# Side-chain swaps in a minibinder against a peroxiredoxin

The target was a thioredoxin-dependent peroxiredoxin from Alphaproteobacteria.

Target sequence: MLFFYPTDDTETCTKEACAFSEAVPEFDTRGVKLFGLSKDDLTSHGKFIRKYGLKMPLLSDESTSVINAFGSWGEKSLYGRKYMGTDRSTFIIDPQGQVRAEWRKVRIKNHVTEVLTAVTAFQA

Starting binder: HRVQLRLAMEISPEESEVGENEEIEVDENGRRIRYVTVTQELPSPSMRDAARFVAEIMRRYSQ

A model of the two together, with the target as the first chain:
């Protein structure tokens, strides 16, 4: 499982990352490994992992090549200012590299439960 | 098409082996973080090829 998030150590991204980290045992039981991805560098990821004790690896895509390939890089607007950023998204990828499920424009409320439900359905 | 992903992960004290393109950082509390750089030539910038690349990384570094 791969989840894309905009930025390390922000309120929403921290809530999402911590929620997934706490669920690692549940995903492990189902044979699913969790990975986070953002455009932040390795120093930022290392600080993020240490600060919150995150139990999953974090991938750094500074060039945004992978974010763009997944269609998760888009125009954002904040206080009338336009900028490019990462859309919060989650993907279930099988060992052959097939995307089995995807969530885009994710709202973090109950999202971990949604993903766990989908993973359980694949194992039927 | 050349794609680079880097990886940061906490490892246990028992995981002291470091491969090439890997680095271990130890913080003030003795926690170990592994940093890995992976570069690969992909046939295209497509989602399919990117997903295959990520799947290989996830399989190799899932602990």
């Amino acid at each position: 499982m791969l989840f894309f998030y905009p930025t390390d150590d922000t309120e929403t991204c921290t809530k999402e990352a911590c929620a997934f980290s706490e669920a690692v045992p549940e995903f492990d039981t189902r044979g699913v490994k969790l990975f986070g991805l953002s455009k932040d560098d390795l120093t930022s990821h290392g600080k993020f992992i240490r600060k919150y004790g995150l139990k999953m690896p974090l991938l750094s895509d500074e060039s945004t090549s992978v974010i763009n390939a997944f269609g998760s890089w888009g125009e954002k607007s904040l206080y009338g200012r336009k900028y490019m950023g990462t859309d919060r998204s989650t993907f279930i990828i099988d060992p052959q590299g097939q995307v089995r499920a995807e969530w885009r424009k994710v709202r973090i409320k109950n999202h971990v439960t949604e993903v766990l439900t989908a993973v359980t359905a694949f194992q039927a | 098409h050349r794609v680079q992903l880097r990886l940061a992960m906490e490892i246990s004290p028992e995981e002291s082996e470091v491969g090439e393109n890997e680095e271990i950082e130890v913080d003030e509390n003795g926690r170990r973080i592994r940093y890995v750089t992976v570069t690969q030539e992909l046939p295209s910038p497509s989602m399919r090829d990117a997903a295959r690349f990520v799947a290989e990384i996830m399989r190799r570094y899932s602990q």

All structures and changes in binding described here were computed, and none was tested by experiment.

## The first strand and the helix

The first mutant made two swaps, M9I and R31E, in the starting binder, which served as the initial template. M9 had rested on target P57, while R31 had lain against target R50 and hydrogen-bonded to its backbone. Predicted affinity fell. The binder shifted, I9 met target L59, E31 held no steady contact, and binder R6 lost its backbone pairing with target S60. Either swap could have unsettled the pose.

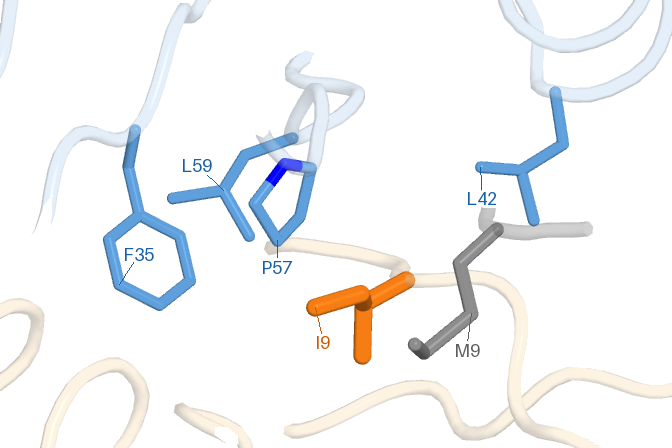
M9I near target F35, L42, P57 and L59, with the old binder overlaid on the new pose (old side chain gray, new orange, target blue). Dashes in these pictures mark polar contacts in a single prediction; the description keeps to bonds found in a majority of the models.

Next came S12G, S16T, Y61W and S62G. S12 and S16 had made no lasting contact, Y61 had grazed target F35 and P57, and S62 had leaned on target K33 and F35. Computed binding stayed about level. W61 and G62 only brushed the target, suggesting that this end contributed little.

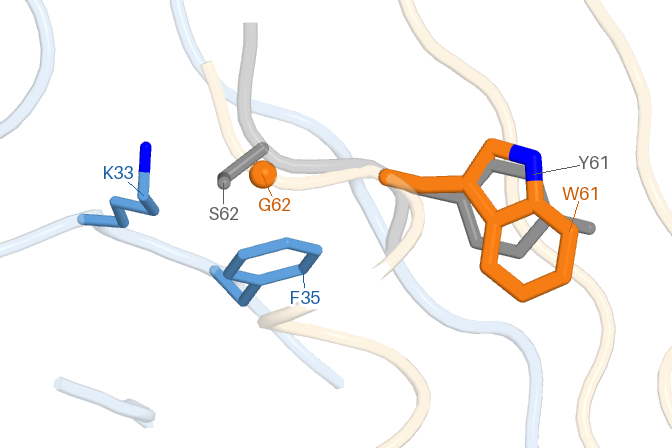
S62G and Y61W beside target K33 and F35.

R6N was combined with R31K, A51D and Y61N. R6 had touched target L42, paired with S60 and formed a salt bridge to E62, while binder A51 had sat on target F70. Predicted affinity decreased sharply, and no reliable pose emerged. Removing the salt bridge or putting a carboxylate against an aromatic ring may have been responsible.

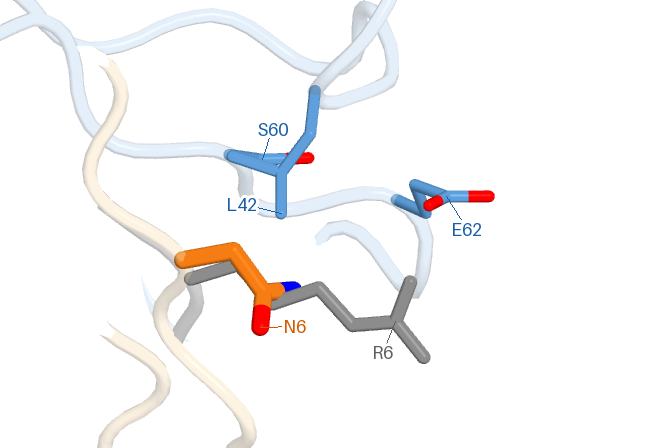
R6N with target L42, S60 and E62.

Another mutant carried I33L, P45R, M47L and A50M. I33 had covered target G46, I49 and R50, and P45 had skimmed target A69. On the helix, M47 had reached target A69, F70, F91 and V99, and A50 target F70. Predicted affinity rose, and this became the template. L33 kept the same partners, R45 hydrogen-bonded to target S65, L47 retained only target F70, and M50 spread over target S65, V66 and A69. Methionine plausibly filled space that alanine could not, although no swap was tested alone.

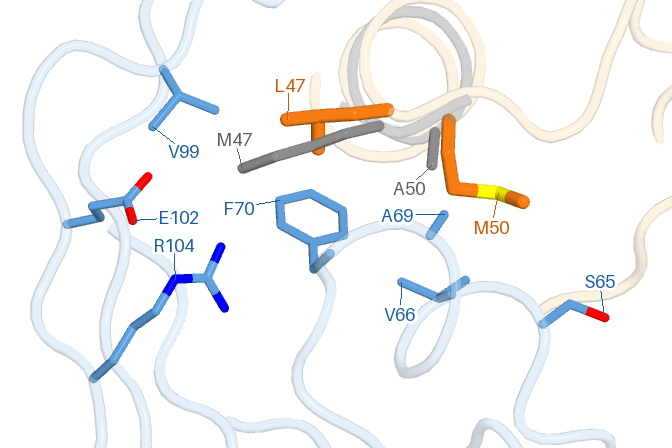
M47L and A50M among target S65, V66, A69, F70, V99, E102 and R104.

## Charged contacts and their nonpolar neighbors

E10R reversed the charge of a residue that had formed a salt bridge with target K55. Predicted affinity hardly moved, so the swap was not kept. R10 lay along target I49 and hydrogen-bonded to the backbone of target G53, apparently an even trade.

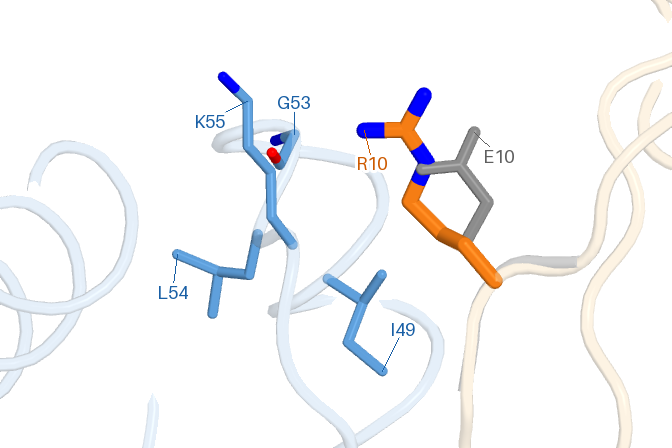
E10R near target I49, G53, L54 and K55.

L5K, R6E, E25I and R52D followed. L5 had nestled against target L59, D61 and V66, R6 and E25 had paired with target E62 and R50 respectively, and R52 had brushed target Q96 and G97. The predicted loss was large, and the binder could not be placed with confidence. Likely causes included the removal of salt bridges and a new charge at a largely nonpolar site.

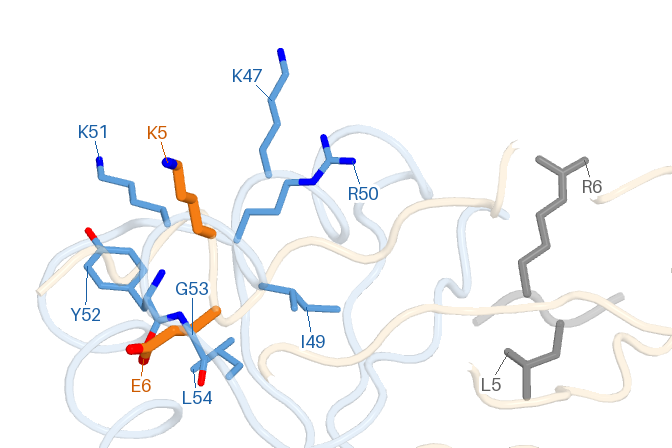
R6E and L5K, overlaid on the earlier design's pose, with target K47, I49, R50, K51, Y52, G53 and L54.

The next swaps were L7I, L33I, L47R and R52K. L7 had touched target L59, L33 the target helix around I49, L47 target F70, and R52, faintly, target Q96 and G97. Computed binding was essentially unchanged. Of these positions only 47 changed partners, its arginine meeting target V99 and forming a salt bridge with target E102. Repulsion from nearby target R104 may have offset that attraction.

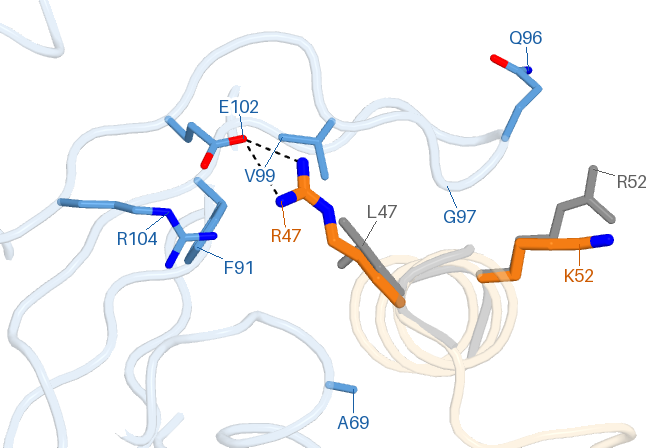
L47R and R52K with target A69, F91, Q96, G97, V99, E102 and R104.

D27W, R31W, M58F and Q63W introduced aromatic rings. D27 and R31 had held target R50, M58 had lain on target M1, L2 and F35, and Q63 had grazed target K33. Computed binding went down. F58 kept methionine's partners, but target R50 lost its salt bridges to binder E25 and D27 and its hydrogen bond from position 31. Tryptophan packing probably could not replace those polar contacts.

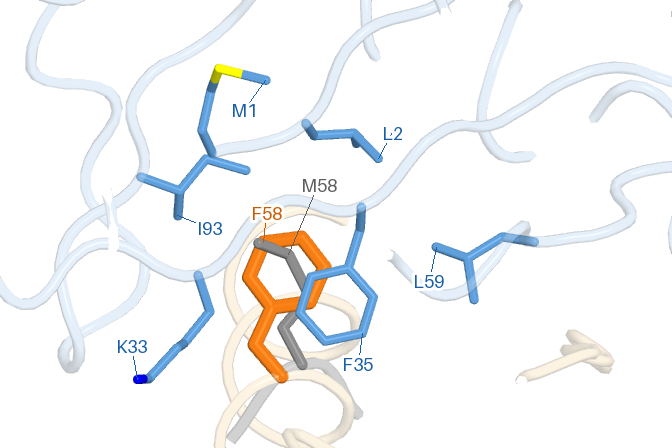
M58F among target M1, L2, K33, F35, L59 and I93.

M9L and R31M changed the residues lying on target P57 and R50, respectively. There was no clear predicted gain or loss. L9 still touched P57, and M31 hydrogen-bonded to R50 through its own backbone, so a positive charge at position 31 seemed dispensable.

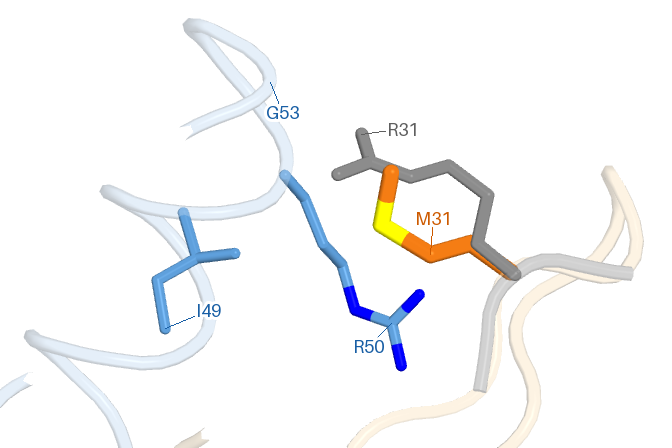
R31M beside target I49, R50 and G53.

E10R was then paired with R32P. E10 had bridged to target K55, whereas R32 had no stable target partner. Predicted affinity increased, and both swaps entered the template. R10 again reached target I49 and G53, P32 stayed off the target, and the backbones of binder E25 and R31 gained hydrogen bonds to target R50. Since E10R alone had been neutral, proline appeared to make the difference, perhaps by restraining the local backbone, though it may have needed R10.

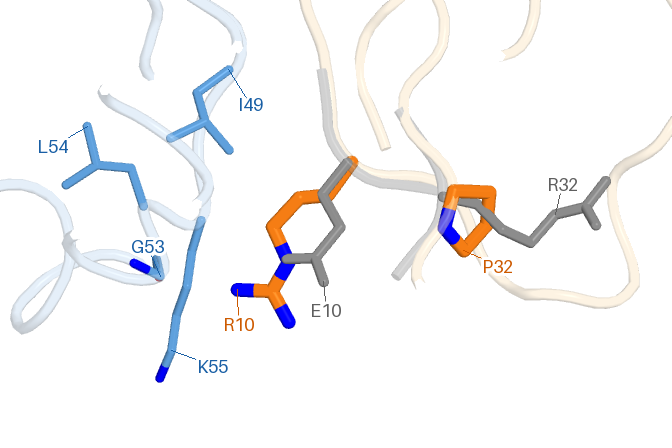
E10R and R32P with target I49, G53, L54 and K55.

A further mutant combined D27E, R45M, A55E and I57E. D27 had paired with target R50. The others had made only glancing contact: R45 with target S65 and A69, A55 with target I93, D94 and G97, and I57 with target L59. The result was a predicted loss. E27 preserved the salt bridge, but E55 pressed against target I93, D94 and P95, and binder L5 and M58 lost some packing. Placing glutamate beside the acidic D94 was one possible cost.

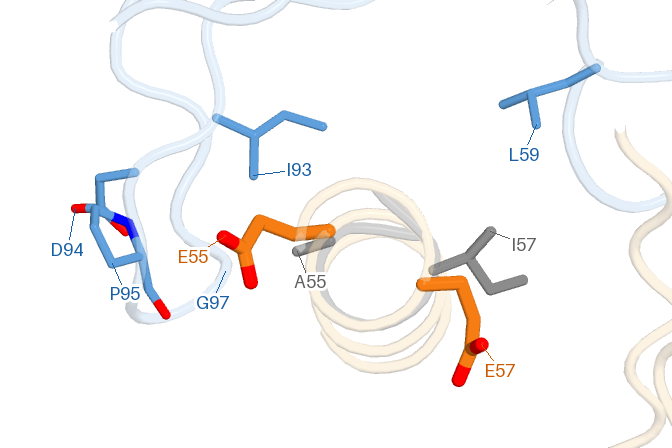
A55E and I57E near target L59, I93, D94, P95 and G97.

## The paired strand and its surroundings

R6T alone replaced the arginine that had contacted target L42, S60 and E62. Predicted affinity fell steeply. Threonine kept the packing and backbone pairing but lost the salt bridge to E62, and some binder contacts with target R50 and L59 also disappeared. This pointed to a need for a long, positive side chain, consistent with the mutants containing R6N and R6E.

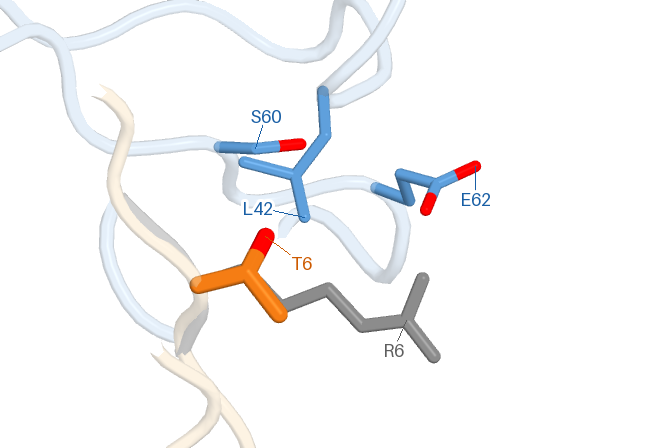
R6T with target L42, S60 and E62.

M9Q put a polar side chain where methionine had rested on target P57. Computed binding went up, making this mutant the template. Q9 still touched P57, and binder L7 regained contact with target F35 and P57. Glutamine may have let the strand settle more closely, although its own contacts did not explain the gain.

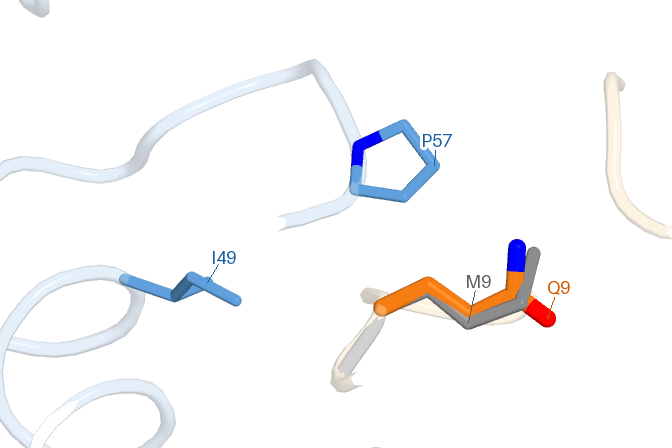
M9Q beside target I49 and P57.

L7F, A8P, R31K and L47Q came together. L7 had fitted against target F35, P57 and L59, the backbones of A8 and R31 had bonded to target L58 and R50, and L47 had touched target F70. A large predicted loss followed. F7 kept only L59, K31 let go, and Q47 stayed on F70. P8 met target H45, G46 and I49 but no longer paired with L58. Proline lacks a backbone amide hydrogen, making it a likely contributor.

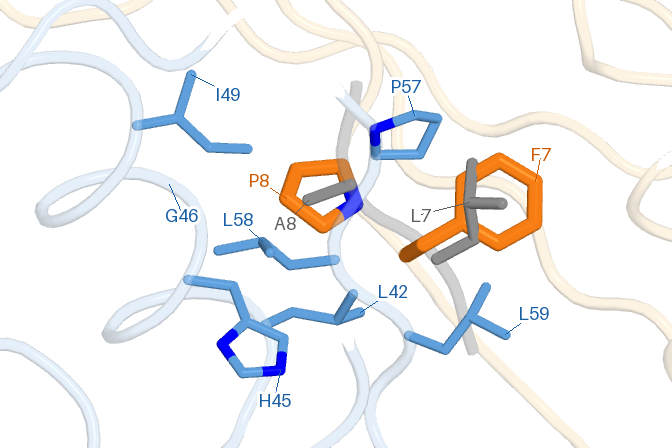
A8P and L7F among target L42, H45, G46, I49, P57, L58 and L59.

The next mutant bore L7V, R10L, L47R and M50L. L7 had occupied the target's F35 patch, R10 had held target I49 and G53, and L47 and M50 had together covered target S65, V66, A69 and F70. Predicted affinity decreased. V7 lost F35 and P57, L10 lost the G53 hydrogen bond, L50 lost S65, and R47 again sat near target E102 and R104. Several small costs may have added up.

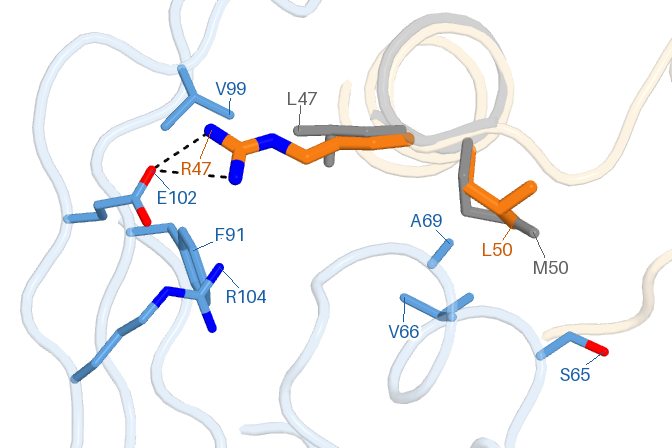
M50L and L47R with target S65, V66, A69, F91, V99, E102 and R104.

E41N altered a third-strand residue with no persistent target contact. Computed binding held steady, presumably because N41 also stayed clear of the interface.

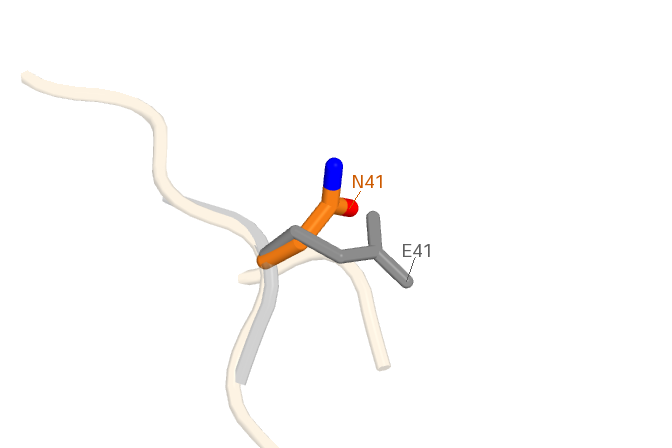
E41N, with no target residue close enough to draw.

N21G and E25N changed a loop residue without a steady partner and a glutamate bound to target R50. Predicted affinity remained about the same. N25 kept the backbone hydrogen bond and replaced the salt bridge with a hydrogen bond, suggesting that a neutral polar group sufficed.

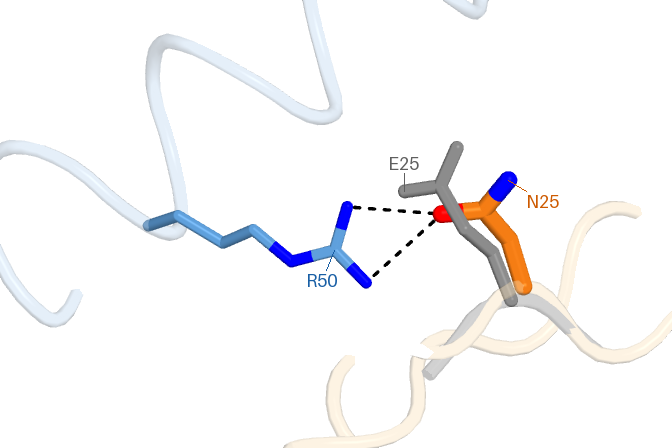
E25N beside target R50.

A8F enlarged the alanine whose backbone had paired with target L58. Computed binding went down sharply. The pairing survived and the ring met target G46 and I49, but binder R10 lost its bond to target G53, and binder E25 its bonds to target R50. The added bulk probably pushed these neighboring contacts apart.

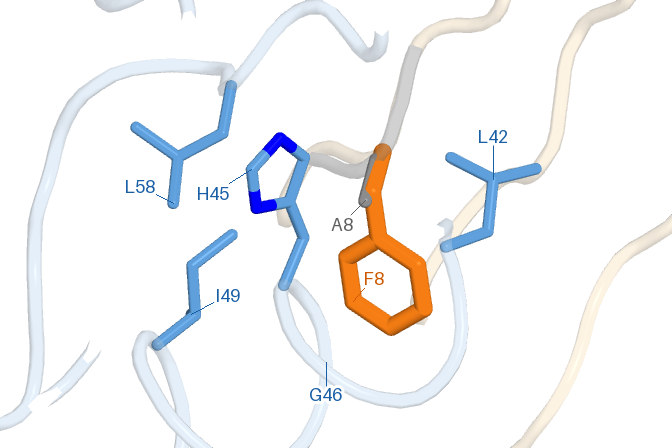
A8F among target L42, H45, G46, I49 and L58.

## The whole interface

The best design was the template established by M9Q, which also carried E10R, R32P, I33L, P45R, M47L and A50M. Its predicted affinity was far above that of the starting binder, and its interface was modeled with confidence.

Final binder: HRVQLRLAQRISPEESEVGENEEIEVDENGRPLRYVTVTQELPSRSLRDMARFVAEIMRRYSQ

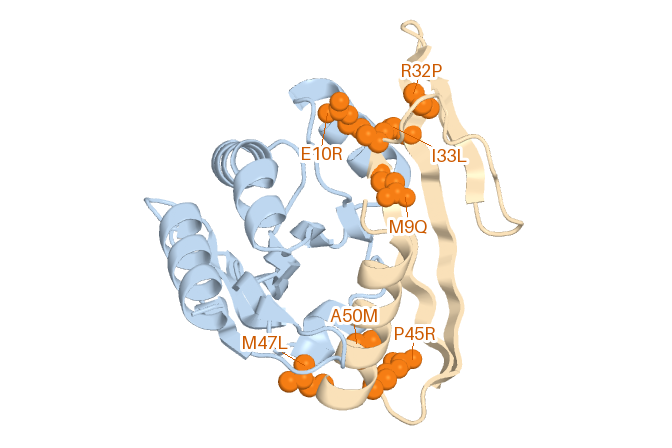
The final complex, with the target pale blue, the binder pale orange and side chains that differ from the start as orange spheres.

The predictions favored a binder strand paired with target L58 and S60. That strand did best with arginine at position 6 facing target E62, leucines at 5 and 7, a small alanine at 8 and glutamine at 9. Arginine at 10 was favored in company with proline at 32. Target R50 appeared to prefer acidic or polar partners at binder positions 25 and 27, with binder L33 and Y35 covering the same target helix. On the binder's helix, nonpolar L47, M50, V54 and M58 covered the target surface from F70 and V66 to F35.

The predictions argued most clearly against replacing binder R6 with a short side chain or adding bulk at position 8. Less directly, combined swaps cautioned against proline in the paired strand, tryptophans around target R50 and an acidic residue beside target D94.